# Designing a minibinder for a Mur ligase C-terminal domain

The target was the Mur ligase C-terminal domain-containing protein from a Chloroflexia bacterium.

Target sequence: MQVRLLFVPGPHGAQLIDDTYNASTPSVLSSLALLADLGGRRRVAVLGDMRELGSVAHEEHRVVGRRAGEIAEVVVTYGDLARLIAEEAQAVPRPKERPLTVRSFGLDQRGELVAYLRDELRDGDVALLKGSRGLRMEQLVAALRTDAGGESDVGPTPDAVREA

Starting binder sequence: MKYIEIIFPDPPPKGYIKVKDIDIDEDSKKIFGKLEYFQGDTVLMEIIFEGVSFETFKRVVKAQLKSQFGEDLDVILR

In silico complex, binder last:
Amino acid sequence: MQVRLLFVPGPHGAQLIDDTYNASTPSVLSSLALLADLGGRRRVAVLGDMRELGSVAHEEHRVVGRRAGEIAEVVVTYGDLARLIAEEAQAVPRPKERPLTVRSFGLDQRGELVAYLRDELRDGDVALLKGSRGLRMEQLVAALRTDAGGESDVGPTPDAVREA
Amino acid sequence: MKYIEIIFPDPPPKGYIKVKDIDIDEDSKKIFGKLEYFQGDTVLMEIIFEGVSFETFKRVVKAQLKSQFGEDLDVILR
């Protein structure tokens, strides 16, 4: 199965899109296009490291960051490489009426990330969560979803994987 | 009994979509179920809904079908 998306309810009436199985630059860009097309009151992109990119890792994270900065109102990043997503998103020129909120979390800040999203998400938000499989971001979705008693354990800190 | 109808343009697109296990919770009006996009016997995409509004479901279906087929489609709750 090439693509799997899971739509679940999140905090305060927000809609979560669990797209956390894995991440490549084309798949992240495709998911960001979907996020842009869905609309909603605010679009939230929660993007983790894309692993196994080797020598192009930095540029590919910047490519994703530019697109995220163009279409989202909130960009949250998870992991060391994903800080480049945040940097590029902040650099995107934006209309004054569409300010961008950017927040970055390290691999060891899973609890802080979830707590931030619980406070930040609002009714009418659509939040995409996506990153490489080793980040175990599906556990972050499980902690955020509100329909089945989710929350509590955000999972252990993922191991860092070196990109060449 | 409620159901969801997708109205394709004429001629129909090359691939097709199977709507599976769709359920509408009567109390919350939320959509549960699965949408699988096929080309031949291969599932290219699976979208799972676990408690979305009909408006969200409709937007997702229309966005995906427009992306895949270049066509606007109607989605009707009956």

All structures and effects described here were computed, and none was measured experimentally.

## The paired strands

We began with L44→K, on the binder's fifth strand, and predicted affinity increased greatly. Leucine had only grazed target Q2 and V3, whereas lysine formed backbone hydrogen bonds with both. The binder also shifted, gaining contacts with target L5, V8 and D37. The benefit probably came from longer strand pairing more than from the new charge. This variant became the parent sequence.

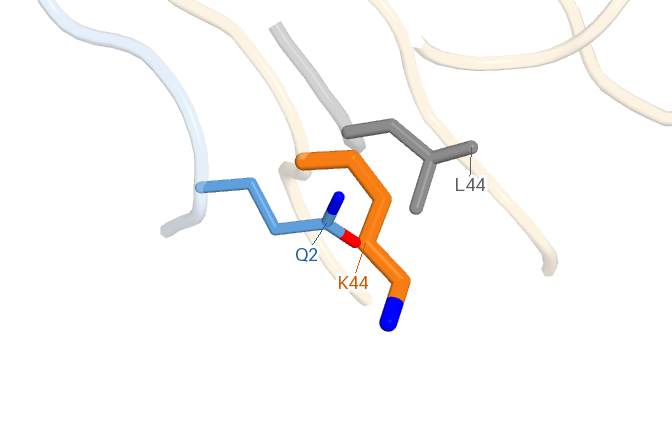
L44→K is shown beside target Q2, with the old side chain gray, the new one orange and target residues blue. Throughout, dashed lines are the polar contacts of just the one model drawn; a bond that most other predictions lack is treated as absent in the text.

Just along the strand, M45→L/E46→T was predicted to be strongly deleterious. Methionine had rested against target V3, while glutamate had touched target M1 and formed a salt bridge with R4. Threonine could not supply that charge, but with no reliable binding pose, we could not apportion the loss.

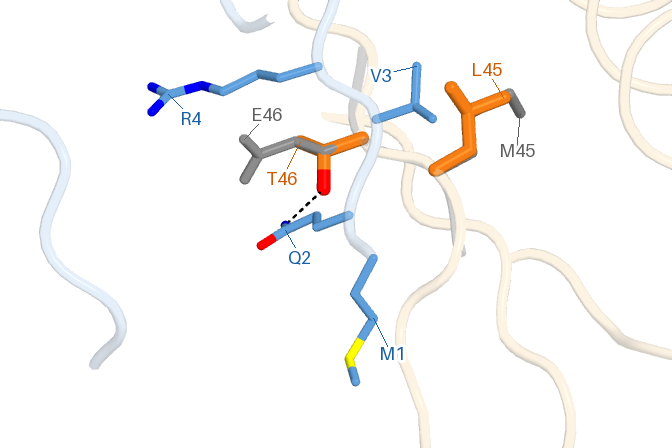
M45→L/E46→T is shown with target M1, Q2, V3 and R4.

## The helix and the surface around target F7

With V60→F, in the binder's helix, the modelled interaction got much weaker. Valine had nestled against target F7 and L38. The variant found no convincing placement, suggesting that an aromatic ring was too large for this space.

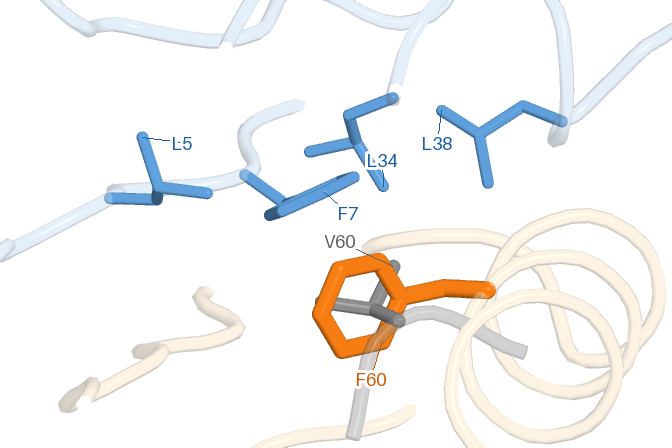
V60→F is shown among target L5, F7, L34 and L38.

F32→W/V60→T was predicted to boost binding. Binder position 32, on the fourth strand, made no lasting target contact before or after. Threonine, about the size of valine, kept target F7 and exchanged L38 for L34, while a shift brought binder T56 onto target F7. Neither mutation was tested alone, and both entered the parent sequence.

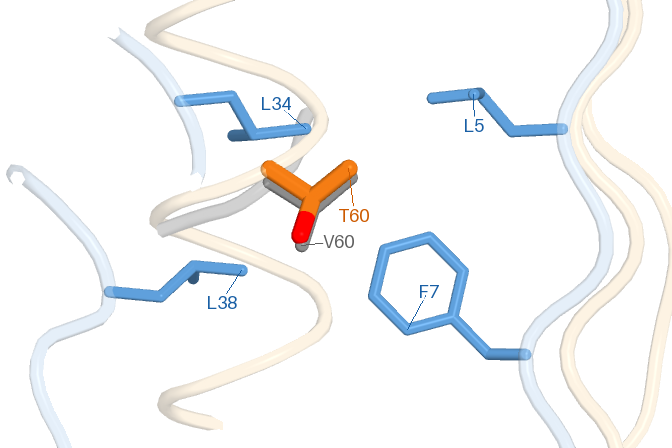
V60→T is shown with target L5, F7, L34 and L38.

Predicted affinity decreased sharply with F49→W/T56→S. Strand position 49 still touched target F7, but serine in the helix, lacking threonine's methyl group, left that ring and hydrogen-bonded to target Q15. Either mutation might have disturbed the fit around the ring.

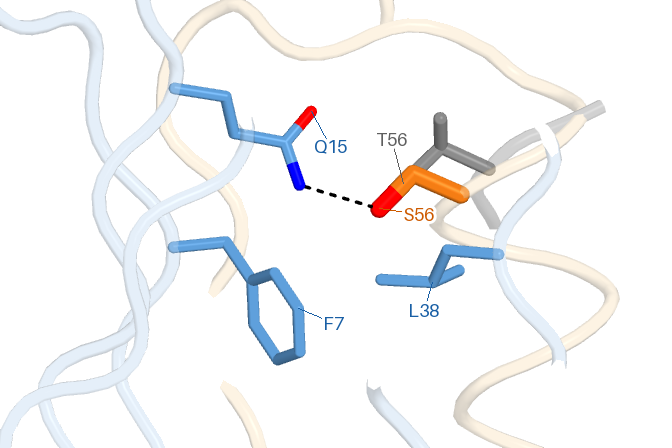
T56→S is shown near target F7, Q15 and L38.

## Side chains along the strand and helix

The variant I47→E/E50→L was far inferior by the score. Binder I47 had lain against target L5 and F7, while binder E50 had touched target L6 and V8 and formed a salt bridge with R145. No dependable pose emerged. Placing a charge against two hydrophobic residues was a plausible cause, although it was not isolated.

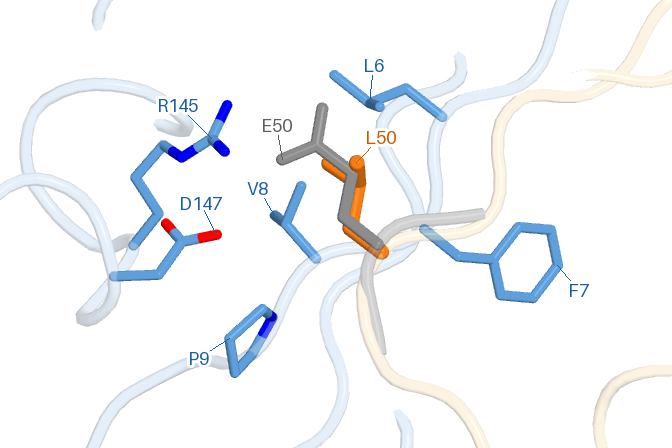
E50→L, with the variant laid onto the parent's pose, is shown with target L6 through P9, R145 and D147.

M45→L/F69→Y was predicted to diminish binding severely. Binder M45 had contacted target V3, and F69, in the binder's helix, had contacted target Q2. A branched side chain and an added hydroxyl looked like modest changes, yet the complex could no longer be modelled with confidence.

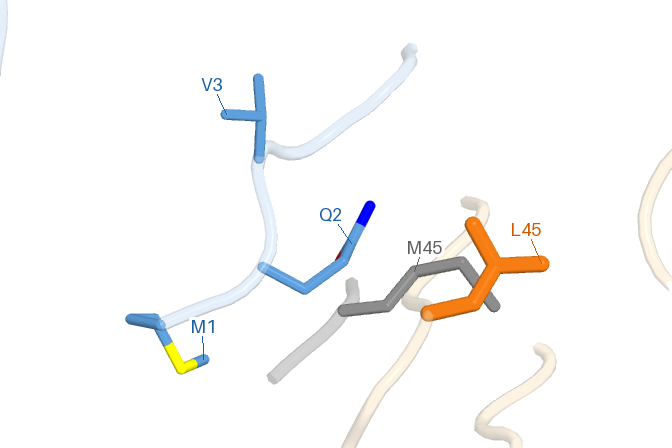
M45→L is shown beside target M1, Q2 and V3.

For the helix pair T60→R/Q64→K, the modelled interaction weakened drastically. Threonine had touched target F7 and L34, and glutamine target L5 and L34. Two long, positively charged side chains probably suited this greasy patch poorly, and the binder had no trustworthy pose.

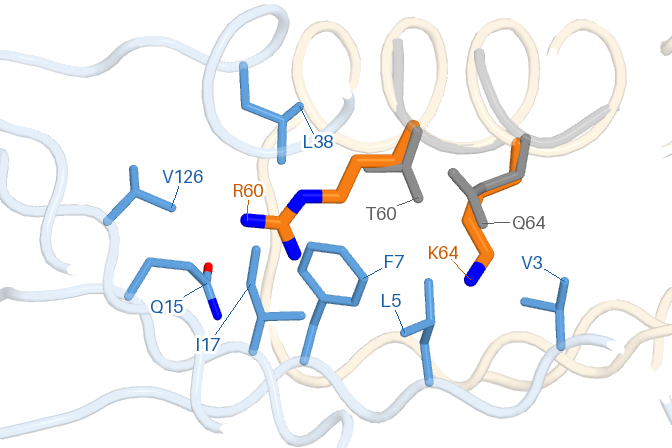
T60→R/Q64→K, laid onto the parent's pose, is shown with target residues including L5, F7 and L38.

R59→K, also in the helix, was predicted to be neutral. Arginine had leaned on target L38. Lysine kept that contact, touched target D37 and hydrogen-bonded to its backbone. Either long, basic side chain apparently served beside this acidic residue, and the parent sequence kept arginine.

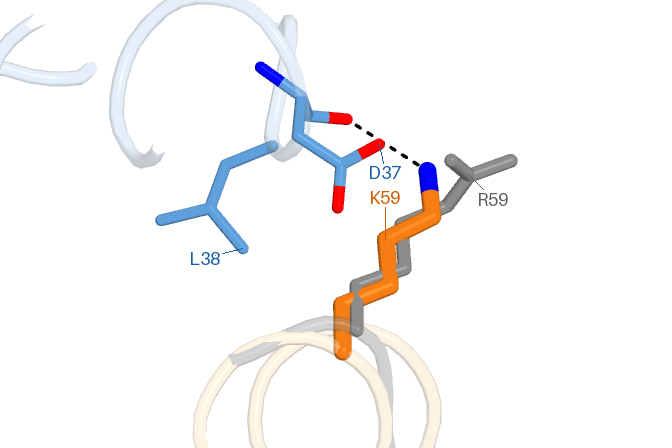
R59→K is shown beside target D37 and L38.

Back on the strand, E50→S/V52→T brought a large decrease in predicted affinity. Serine kept the backbone hydrogen bond to target F7 and gained a hydrogen bond to D147, but lost L6 and the R145 salt bridge. Threonine still touched target F7, though with a hydroxyl replacing one of valine's methyls. Reduced hydrophobic contact at either position could have contributed.

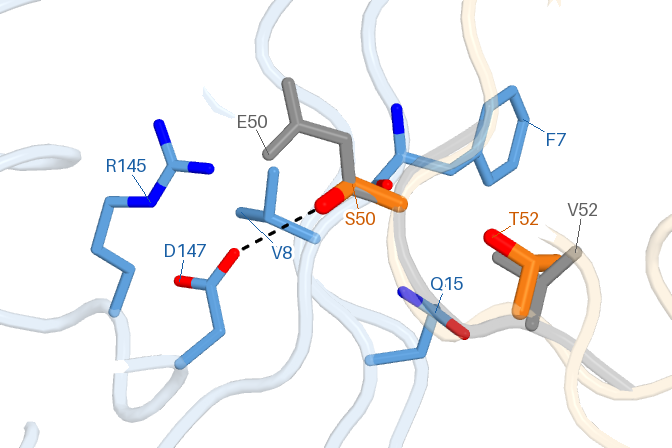
E50→S/V52→T, with the old binder laid onto the new pose, is shown with target F7, V8, Q15, R145 and D147.

V43→L/M45→S was predicted to be highly deleterious. Binder V43 had only brushed target M1, while binder M45 had covered target V3. The variant lacked a credible pose, perhaps because small, polar serine could not replace methionine's packing.

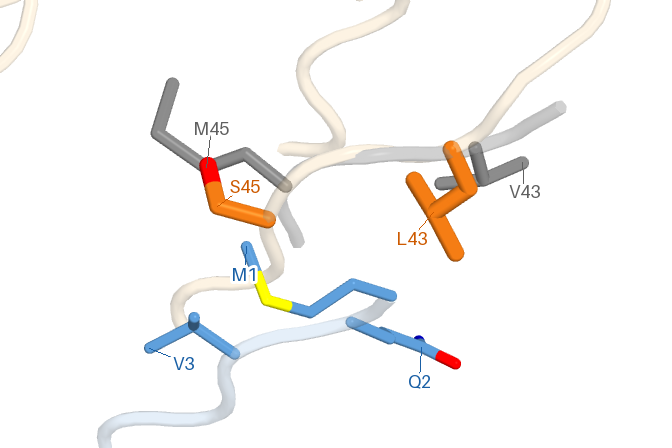
V43→L/M45→S is shown with target M1, Q2 and V3.

On its own, F49→W made the modelled interaction much weaker. Tryptophan still met target F7, but the binder shifted. Binder I47, E50 and T56 lost contact with target L5, V8 and F7, respectively, and new contacts elsewhere did not compensate. The larger ring seemed to displace its neighbors, which could also have accounted for the result with F49→W/T56→S.

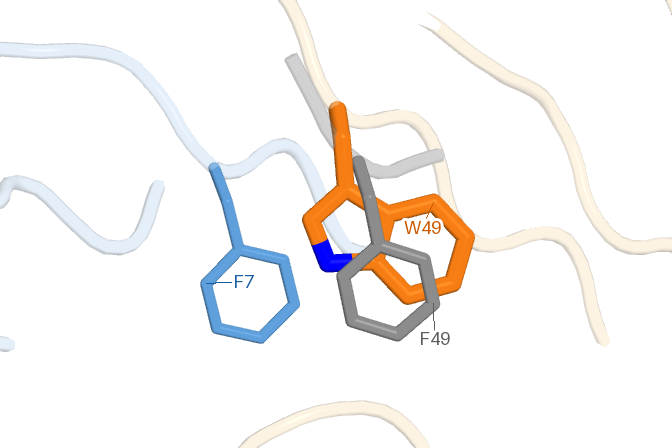
F49→W is shown against target F7.

## The target's N-terminus and neighboring helix

K44→R/F69→Y ranked far below the parent sequence by the score, with no well-defined pose. Binder K44 had paired with the backbone of target Q2 and V3, and binder F69 had touched target Q2. Arginine preserved the charge, so suspicion fell on the tyrosine shared with an earlier variant, but that mutation was never tested alone.

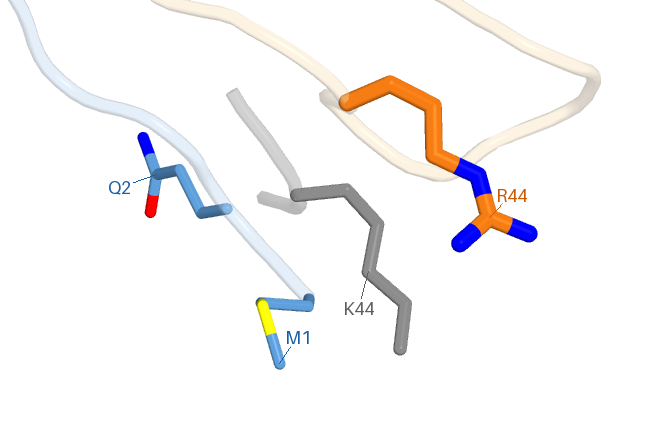
K44→R is shown beside target M1 and Q2.

With V43→L/A63→F, predicted affinity increased. On the strand, leucine made a full contact with target M1, which valine had scarcely reached. In the helix, alanine had skimmed target L34 and D37, whereas phenylalanine lay across A33, L34 and D37. Both mutations appeared to fill vacant space, and they were carried into the parent sequence together.

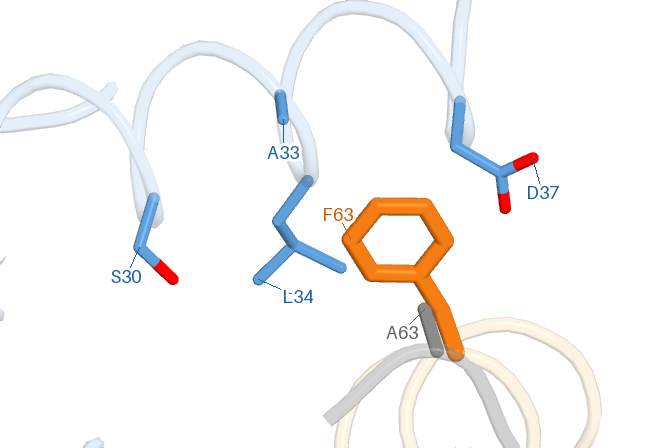
A63→F is shown with target S30, A33, L34 and D37.

M45→W was predicted to diminish binding greatly. Tryptophan retained the contact with target V3, but the binder moved. Binder L43 and E46 lost target M1, and binder R59 lost a salt bridge with target D37. Every variant replacing M45 had fared poorly, suggesting that its slender, flexible, hydrophobic side chain fitted particularly well.

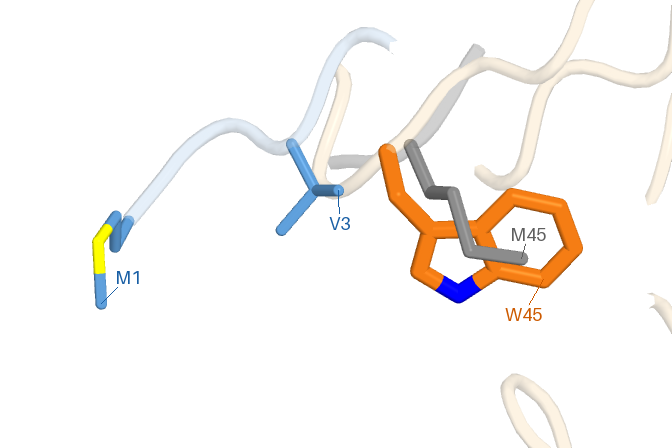
M45→W is shown with target M1 and V3.

## The edges of the interface

E50→V/S67→E left predicted affinity essentially unchanged, and the parent sequence stood. Valine gave up target L6 and the R145 salt bridge, but kept V8, gained P9 and removed a negative charge near D147. These effects may have cancelled. In the helix, serine had made no consistent contact and glutamate only grazed target S30, while binder Q64 lost target L34.

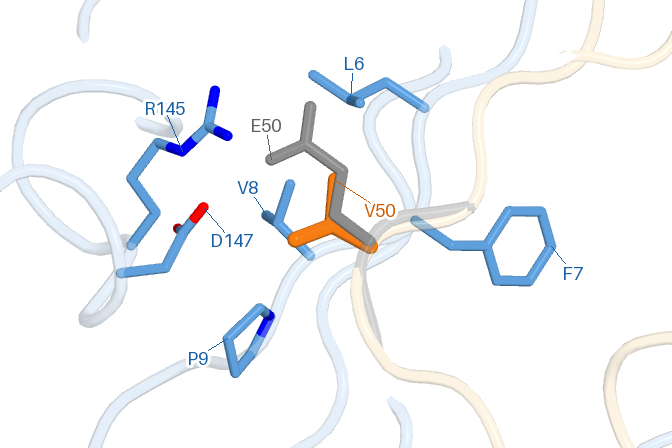
E50→V, with the old binder laid onto the new pose, is shown with target L6 through P9, R145 and D147.

The helix mutation Q64→Y was predicted to be strongly deleterious. Tyrosine kept glutamine's contacts with target L5 and L34 and added V3. However, the binder shifted, so that its Q68 lost target V3 and a hydrogen bond to S30, and its F69 lost target Q2. The ring probably pushed this end of the helix out of place.

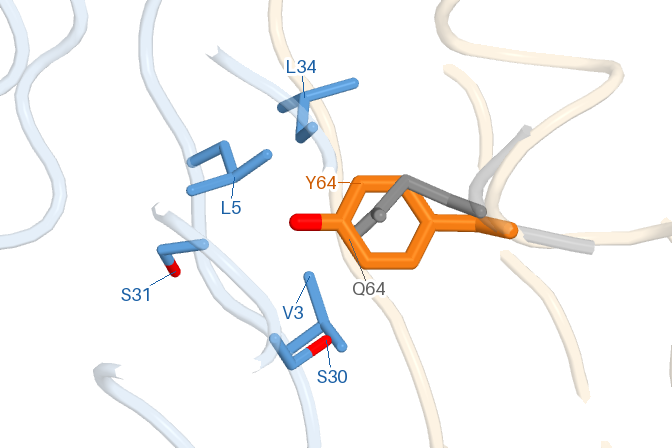
Q64→Y is shown among target V3, L5, S30, S31 and L34.

I48→E/E50→V was about level with the parent sequence by the score and was not adopted. Like isoleucine, glutamate touched target L6 and kept the backbone hydrogen bonds to L5 and F7. Valine again traded the salt bridge for contacts with target P9 and D147. Since neighboring strand residues point in opposite directions, position 48 probably tolerated a charge because it faced away from the hydrophobic cluster around target F7.

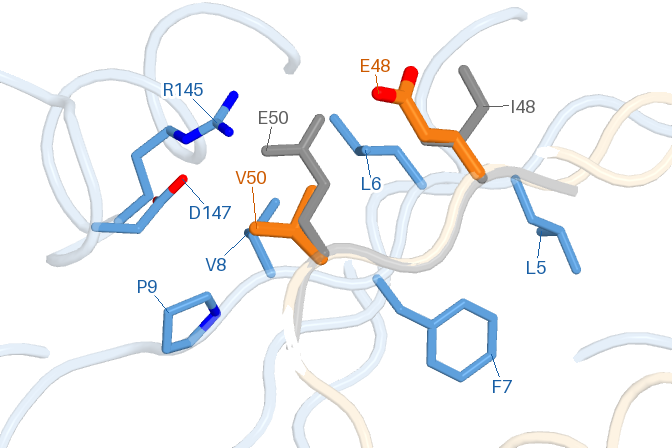
I48→E/E50→V is shown with target L5 through P9, R145 and D147.

## The interface as a whole

The best design carried F32→W/V43→L/L44→K/V60→T/A63→F. Its interface was modelled with confidence, and its predicted affinity was far above that of the starting binder.

Final binder sequence: MKYIEIIFPDPPPKGYIKVKDIDIDEDSKKIWGKLEYFQGDTLKMEIIFEGVSFETFKRTVKFQLKSQFGEDLDVILR

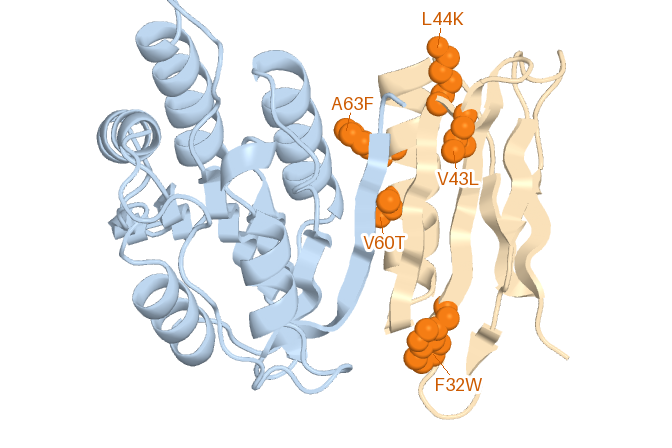
The final complex is shown with the target pale blue, the binder pale orange and the side chains that differ from the start as orange spheres.

The predictions favored a binder strand paired with the target's first strand, through backbone hydrogen bonds from binder K44, E46, I48 and E50 to target Q2, V3, L5 and F7. They favored leucine at binder position 43 against target M1, methionine at 45 against target V3, and closely fitting hydrophobic side chains at 47, 49 and 52 around target F7. Binder E46 complemented target R4, while glutamate at 48 and valine at 50 were tolerated in combination.

In the binder's helix, the predictions favored compact threonines at 56 and 60 against target F7, a long basic residue at 59 beside target D37, and phenylalanine at 63 across target A33, L34 and D37. Binder Q64, Q68 and F69 completed the contact toward the target's N-terminus.

The clearest things to avoid were oversized rings at binder positions 45, 49, 60 and 64. Paired mutations also argued, less conclusively, against charges at 47, 60 and 64 and against tyrosine at 69. Added bulk was favored where a side chain had fallen short of the target, and generally disfavored where one already fitted.